# A nanobody on a flavodoxin-like domain: which side chains suit the site?

Our target is a flavodoxin-like domain-containing protein from Actinomycetes, and our binder is a nanobody, a single antibody domain that reaches out with three loops, CDR1 to CDR3. Here are the two chains, each numbered straight along its sequence.

Target sequence: MSGNVSAEKELQALVVYESMFGCTEQVARAVAEGLRIEGVAVTLTDVRDAAPADESEFDLLVVGAPTHAFSLSRPSTRADAVRQGAEPEVATTGVREWLAAMGAASGAPDRLAAVFDTRVTKVRRLPKAAGTRAAHVLTRHGYDLVSRPTPFLVEDLKGPLVTGELHHAVTWGRVVALAARQRLHPTPAPVR

Starting nanobody: QVQLQESGGGLVQPGGSLRLSCAASGDIFNIGAMGWYRQAPGHQRELVAVKGRGRYKRYTESVKGRFTISRDNARKMVYLQMNSLKPEDTAVYYCNAQSVLLSGLRLEIDDYWGQGTQVTVSS

## The site

The site has three parts. Target helices present a mostly greasy face, with W172, V175, V176, L178 and A179, edged by polar Q182 and charged R183. Next to it runs a target loop rich in prolines, from H185 to R192. Two acidic target residues, D110 and D144, sit in nearby loops.

The starting binder lays CDR3 along the helices: its L102, L105 and L107 meet the greasy face, and its Q98 hydrogen-bonds to the target's Q182. CDR2 covers the acids and P186, with binder R53 in a salt bridge to target D144. Binder framework residues Y37, L47 and W113 rest on the target's P188 and A189.

Nothing here has been measured; the structures and the binding outcomes are all computed predictions. Each variant is built on the best design so far, which I call the template, and a variant replaces it only when predicted to bind better.

## L to F at position 102, I to N at position 109

One would expect this double variant, compared with the template, to bind the target much more weakly. The template stays. Both positions are in CDR3. L102 sits against the target's S147, V175 and V176, and I109 against Q182. For the variant, the model finds no placement it trusts, so new contacts can't be read. Perhaps the larger phenylalanine crowds the greasy patch, but the pair doesn't separate the two effects.

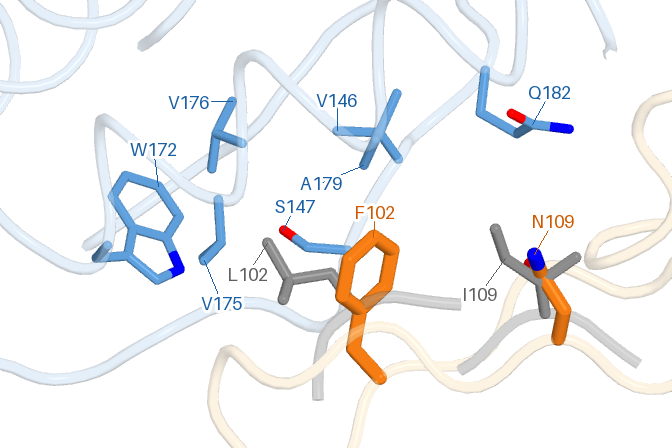
L to F at position 102 and I to N at position 109, laid onto the earlier design's pose, near target V175, V176 and Q182; old side chains are gray, new ones orange and target residues blue. Here and below, any dashes link polar atoms that lie close in one sampled model; the text follows the consensus of the predictions, so the two can differ.

## Y to E at position 56, I to L at position 109

Y56E with I109L versus the template, predicted binding: large advantage to the template, which we keep. In CDR2, Y56 rests on the target's H185 and P186; glutamate keeps only H185. In CDR3, L109 has just a faint touch on Q182, and binder Q98 loses its hydrogen bond to that same residue. One likely reason is that a charged side chain replaces an aromatic ring beside a proline.

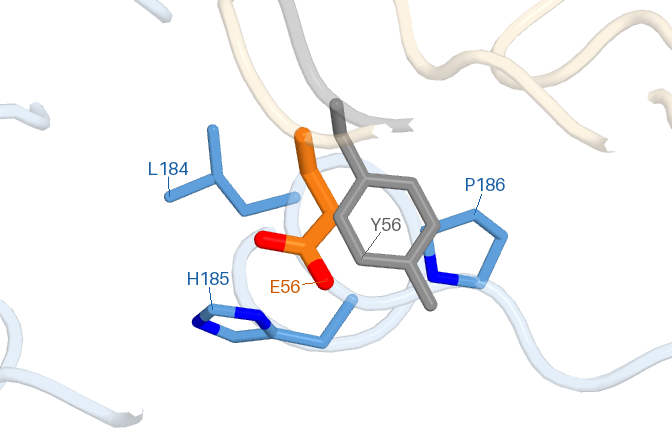
Y to E at position 56, with target L184, H185 and P186.

## Q to Y at position 98, L to D at position 101

For this CDR3 pair, predicted target binding is strongly diminished, and the template holds. Q98 hydrogen-bonds to the target's Q182 and to the backbone of T187, while L101 has no steady partner. Again the variant yields no dependable pose. Tyrosine is much bulkier than glutamine, which may be too much for this spot, though the new aspartate could equally be to blame.

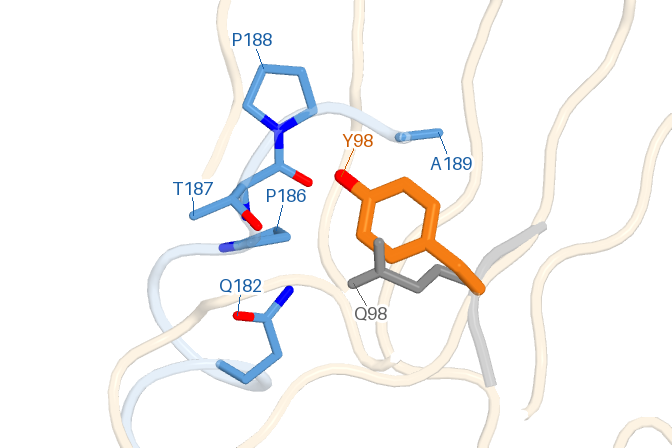
Q to Y at position 98, laid onto the earlier design's pose, with target Q182, T187 and A189.

## R to P at position 55, Y to N at position 56

One would expect this CDR2 variant to bind the target more weakly than the template, which therefore stays. R55 makes a backbone hydrogen bond to the target's D110; P55 only rests against that residue. N56 gives up H185 and P186 for a slight touch on L184. Binder V50 picks up P186, apparently without making good the loss. The variant removes a positive charge near an acid and an aromatic ring near a proline, and either could matter.

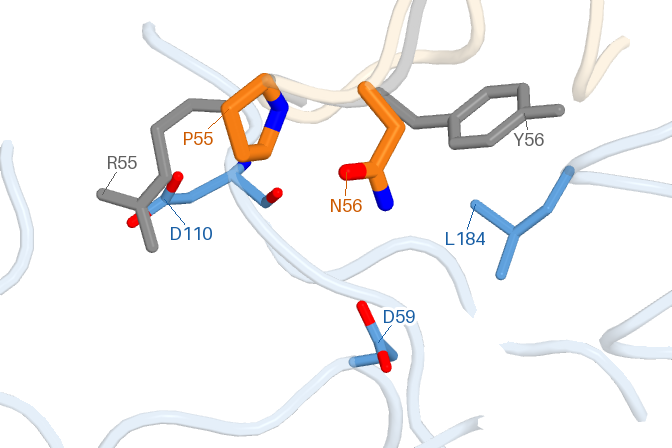
R to P at position 55 and Y to N at position 56, with the old binder laid onto the new pose, near target D110 and L184.

## N to Y at position 30, L to F at position 101

N30Y with L101F versus the template, predicted binding: advantage to the variant, which becomes the new template. In CDR1, N30 merely grazes the target's R183. Y30 rests on S147 and R148, hydrogen-bonds to the backbone of R148, and makes a backbone hydrogen bond to R183. F101 adds only a light touch on V146, while binder F29 now reaches L145. The larger aromatic side chain at position 30 probably helps by covering more of the target, but the two substitutions arrive together.

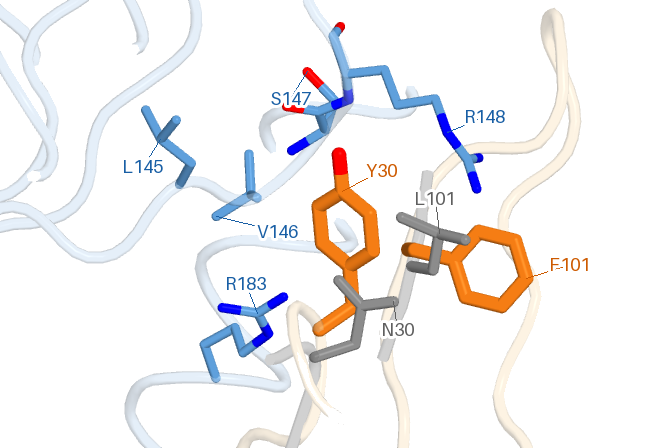
N to Y at position 30 and L to F at position 101, with target L145, V146, S147, R148 and R183.

## R to G at position 55, R to K at position 58

With this CDR2 pair, target binding is predicted to be diminished; the template stays. G55 keeps the backbone hydrogen bond to the target's D110 but loses the side-chain packing on P109 and D110. R58, which only brushes P188, becomes a lysine with no steady contact. So the bond alone seems not to be enough: the arginine side chain, positive beside an acid, likely contributes too.

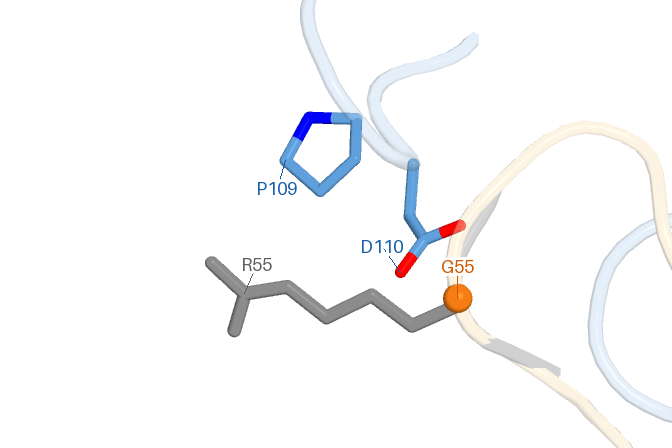
R to G at position 55, with target P109 and D110.

## G to V at position 54

One would expect this single CDR2 variant to bind the target more weakly than the template, so it isn't carried forward. G54 hardly meets the target's P109 and D110, whereas V54 packs on both. Yet its neighbor R55 loses its packing on P109 and its backbone hydrogen bond to D110. The valine's gain is probably paid for next door.

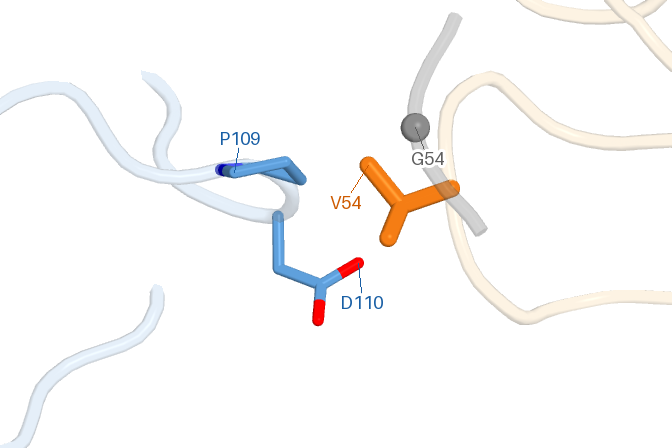
G to V at position 54, with target P109 and D110.

## Y to N at position 30, A to I at position 33

Y30N with A33I versus the template, predicted binding: large advantage to the template, which remains. Both positions are in CDR1. N30 falls back to grazing the target's R183, losing S147 and R148. I33 leaves P186 and packs on R183 instead. A bulkier side chain at 33 may not fit against the proline, and the lost tyrosine may hurt as well; the pair can't tell us which weighs more.

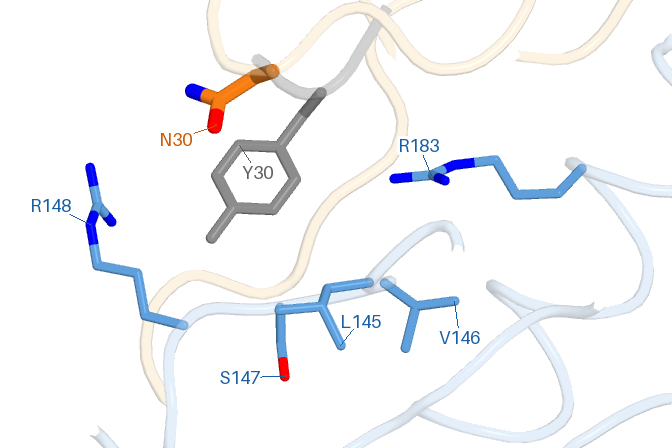
Y to N at position 30, with target S147, R148 and R183.

## G to S at position 54, Y to N at position 56

Here predicted target binding is strongly diminished, and the template stays. Both new CDR2 residues pack on the target's D110 and make backbone hydrogen bonds to it. But N56 abandons H185 and P186, and binder F29 loses L145. Extra bonding to one acid apparently doesn't replace an aromatic ring over the proline-rich loop.

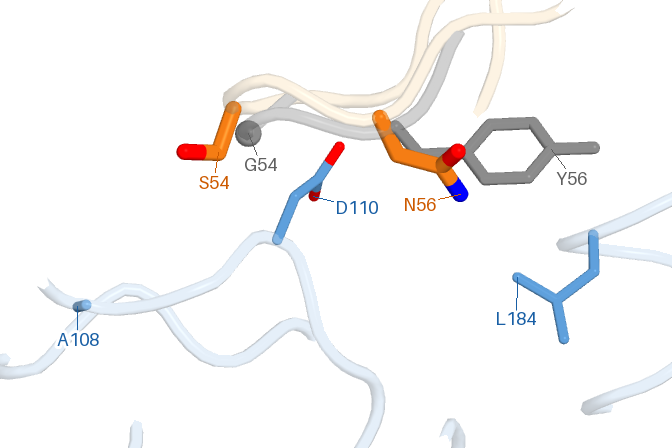
G to S at position 54 and Y to N at position 56, with the old binder laid onto the new pose, near target D110 and L184.

## Y to K at position 56, F to I at position 101

One would expect this variant to bind the target much more weakly than the template, which we keep. K56 holds on to the target's P186 but not H185. In CDR3, I101 actually gains packing on V146, S147 and R148. Elsewhere, binder Q98 loses its bond to the T187 backbone and R55 its packing on P109. The missing ring at 56 is again a plausible cause, but the contacts don't fully explain so large a drop.

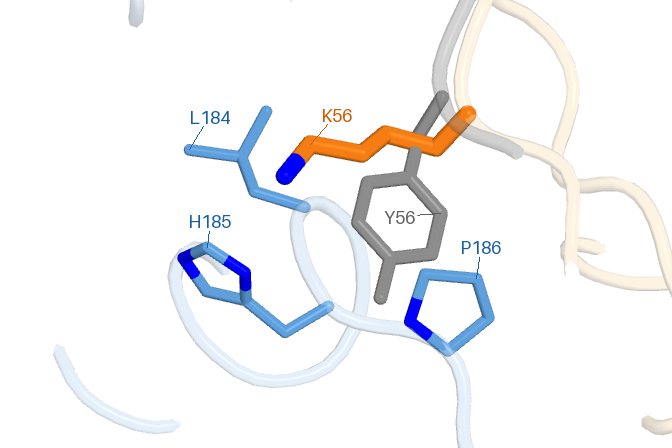
Y to K at position 56, with target L184, H185 and P186.

## D to T at position 111

D111T versus the template, predicted binding: advantage to the template, so it stands. In CDR3, D111 packs on the target's A189; T111 only skims A189 and P190. Binder Q98 shifts too, packing on A189 but giving up its hydrogen bond to Q182. That lost polar contact may be the main cost.

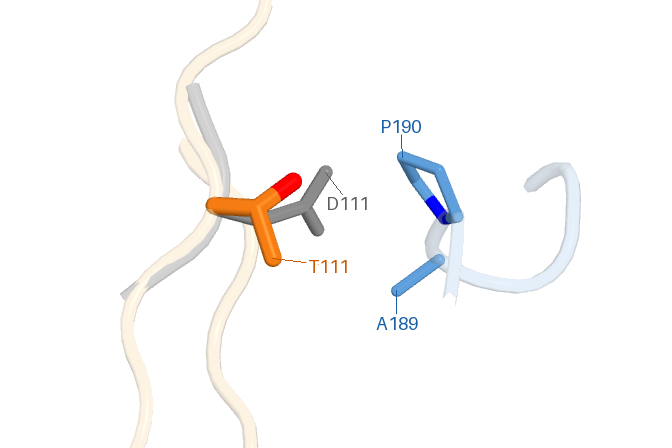
D to T at position 111, with target A189 and P190.

## G to V at position 54, L to V at position 102

Predicted target binding is enhanced, and this variant becomes the new template. V54 packs on the target's P109 and D110, now with a backbone hydrogen bond to D110. V102 keeps L102's contacts with S147, V175 and V176, and pairs backbone to backbone with V146.

We have already seen V54 alone, on this same template, and it was predicted worse. Adding V102 turns that around, so leucine to valine helps at least when V54 is present. Perhaps the smaller greasy side chain simply fits better.

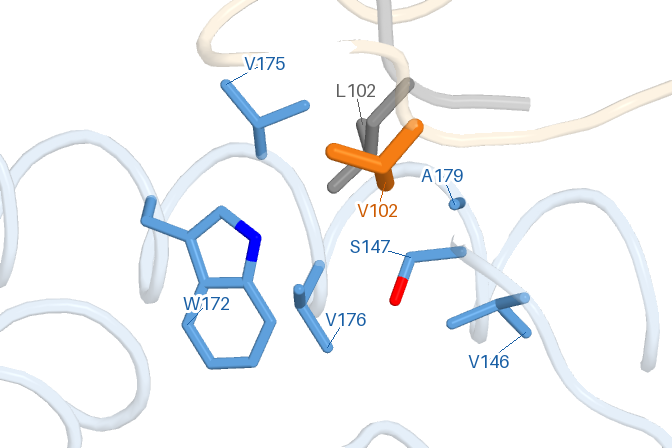
L to V at position 102, with target V146, S147, V175 and V176.

## V to T at position 100, G to M at position 104

One would expect this CDR3 variant to bind the target much more weakly than the template, which stays. V100 packs on the target's A179, Q182 and R183 and makes a backbone hydrogen bond to R183; T100 barely reaches A179. M104 gains T150, F152, H168 and W172, but the whole pose shifts, and V54 loses P109 and D110. Probably the large methionine, where there was no side chain, pushes the binder out of place.

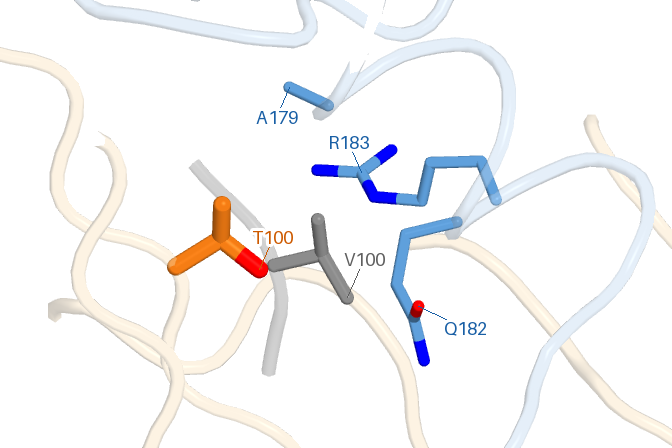
V to T at position 100, with target A179, Q182 and R183.

## R to P at position 53, V to M at position 54

R53P with V54M versus the template, predicted binding: advantage to the template, which is kept. In CDR2, R53 forms a salt bridge with the target's D144, and P53 has no charge to replace it. M54 packs on D110 and L184 but drops P109 and the backbone hydrogen bond. The lost salt bridge is the likeliest cost, though the methionine may add to it.

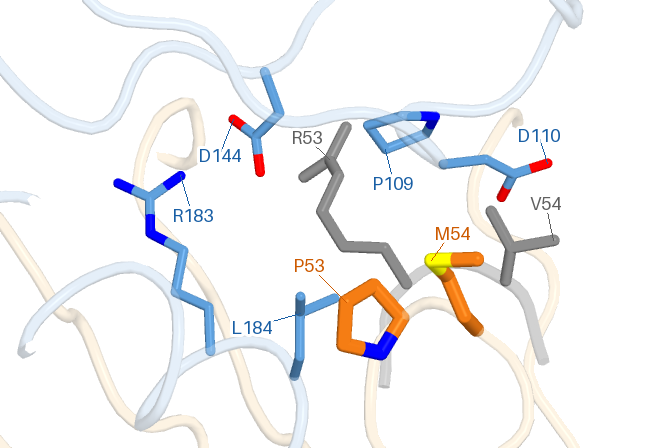
R to P at position 53 and V to M at position 54, with target P109, D110, D144 and L184.

## G to A at position 52

For this single CDR2 variant, target binding is predicted to be enhanced, and it becomes the template. G52 has no steady contact; A52 packs on the target's P186. Binder R55 also gains packing on D110, while R58 loses its hydrogen bond to the P186 backbone. A small nonpolar group beside a proline is a natural match, and here it seems to outweigh the lost bond.

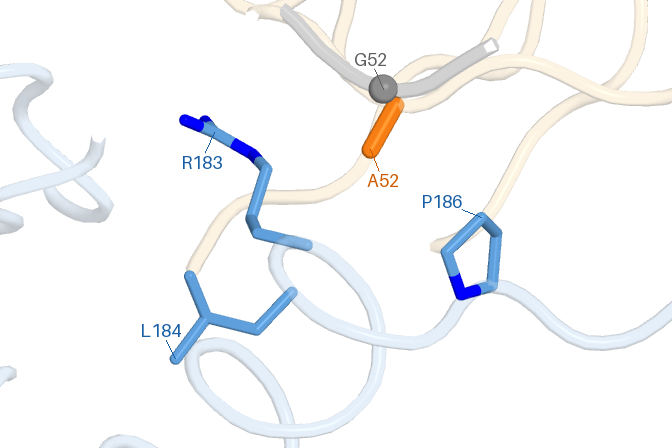
G to A at position 52, with target R183, L184 and P186.

## The overall best

That last variant is the best design of the series, predicted to bind far better than the starting nanobody. It carries Y30, A52, V54, F101 and V102.

Final nanobody: QVQLQESGGGLVQPGGSLRLSCAASGDIFYIGAMGWYRQAPGHQRELVAVKARVRYKRYTESVKGRFTISRDNARKMVYLQMNSLKPEDTAVYYCNAQSVFVSGLRLEIDDYWGQGTQVTVSS

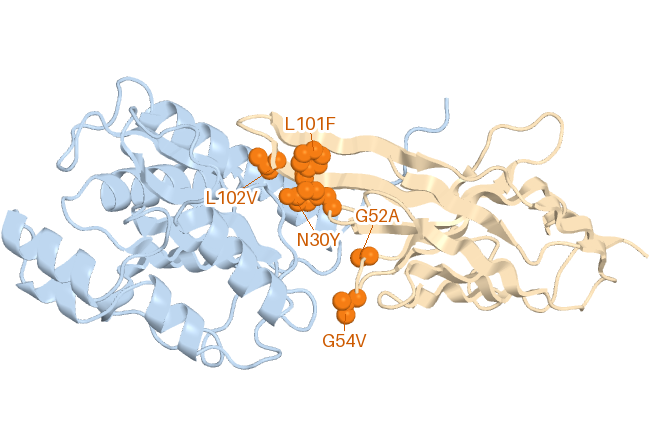
The whole final complex, with the target pale blue, the binder pale orange, and the side chains that differ from the start shown as orange spheres.

## What this target wants from a binder

The predictions favor a greasy CDR3 along the target's helices. Position 102 wants a compact nonpolar side chain, with valine preferred over leucine once V54 is in place. V100, L105 and L107 also line this face, though the last two are never varied. Q98 and I109 look best left alone, since every change there comes out worse, always in company with another.

Against the prolines, the predictions favor an aromatic ring at 56: glutamate, asparagine and lysine all do worse there, each within a pair. Small alanines suit 33 and 52, both resting on the target's P186.

Near the target's acids, keep arginine at 53, facing D144, and at 55, facing D110. Position 54 depends on its surroundings: valine costs binding alone but is part of a better design beside V102. At 30, tyrosine looks favorable, though it is never tested alone.

What to avoid, as far as these models show, is bulk at 104, lost positive charge at 53 and 55, and any trade of the ring at 56 for a polar or charged side chain. New contacts alone are a poor guide, because several variants gain some and are still predicted to bind more weakly.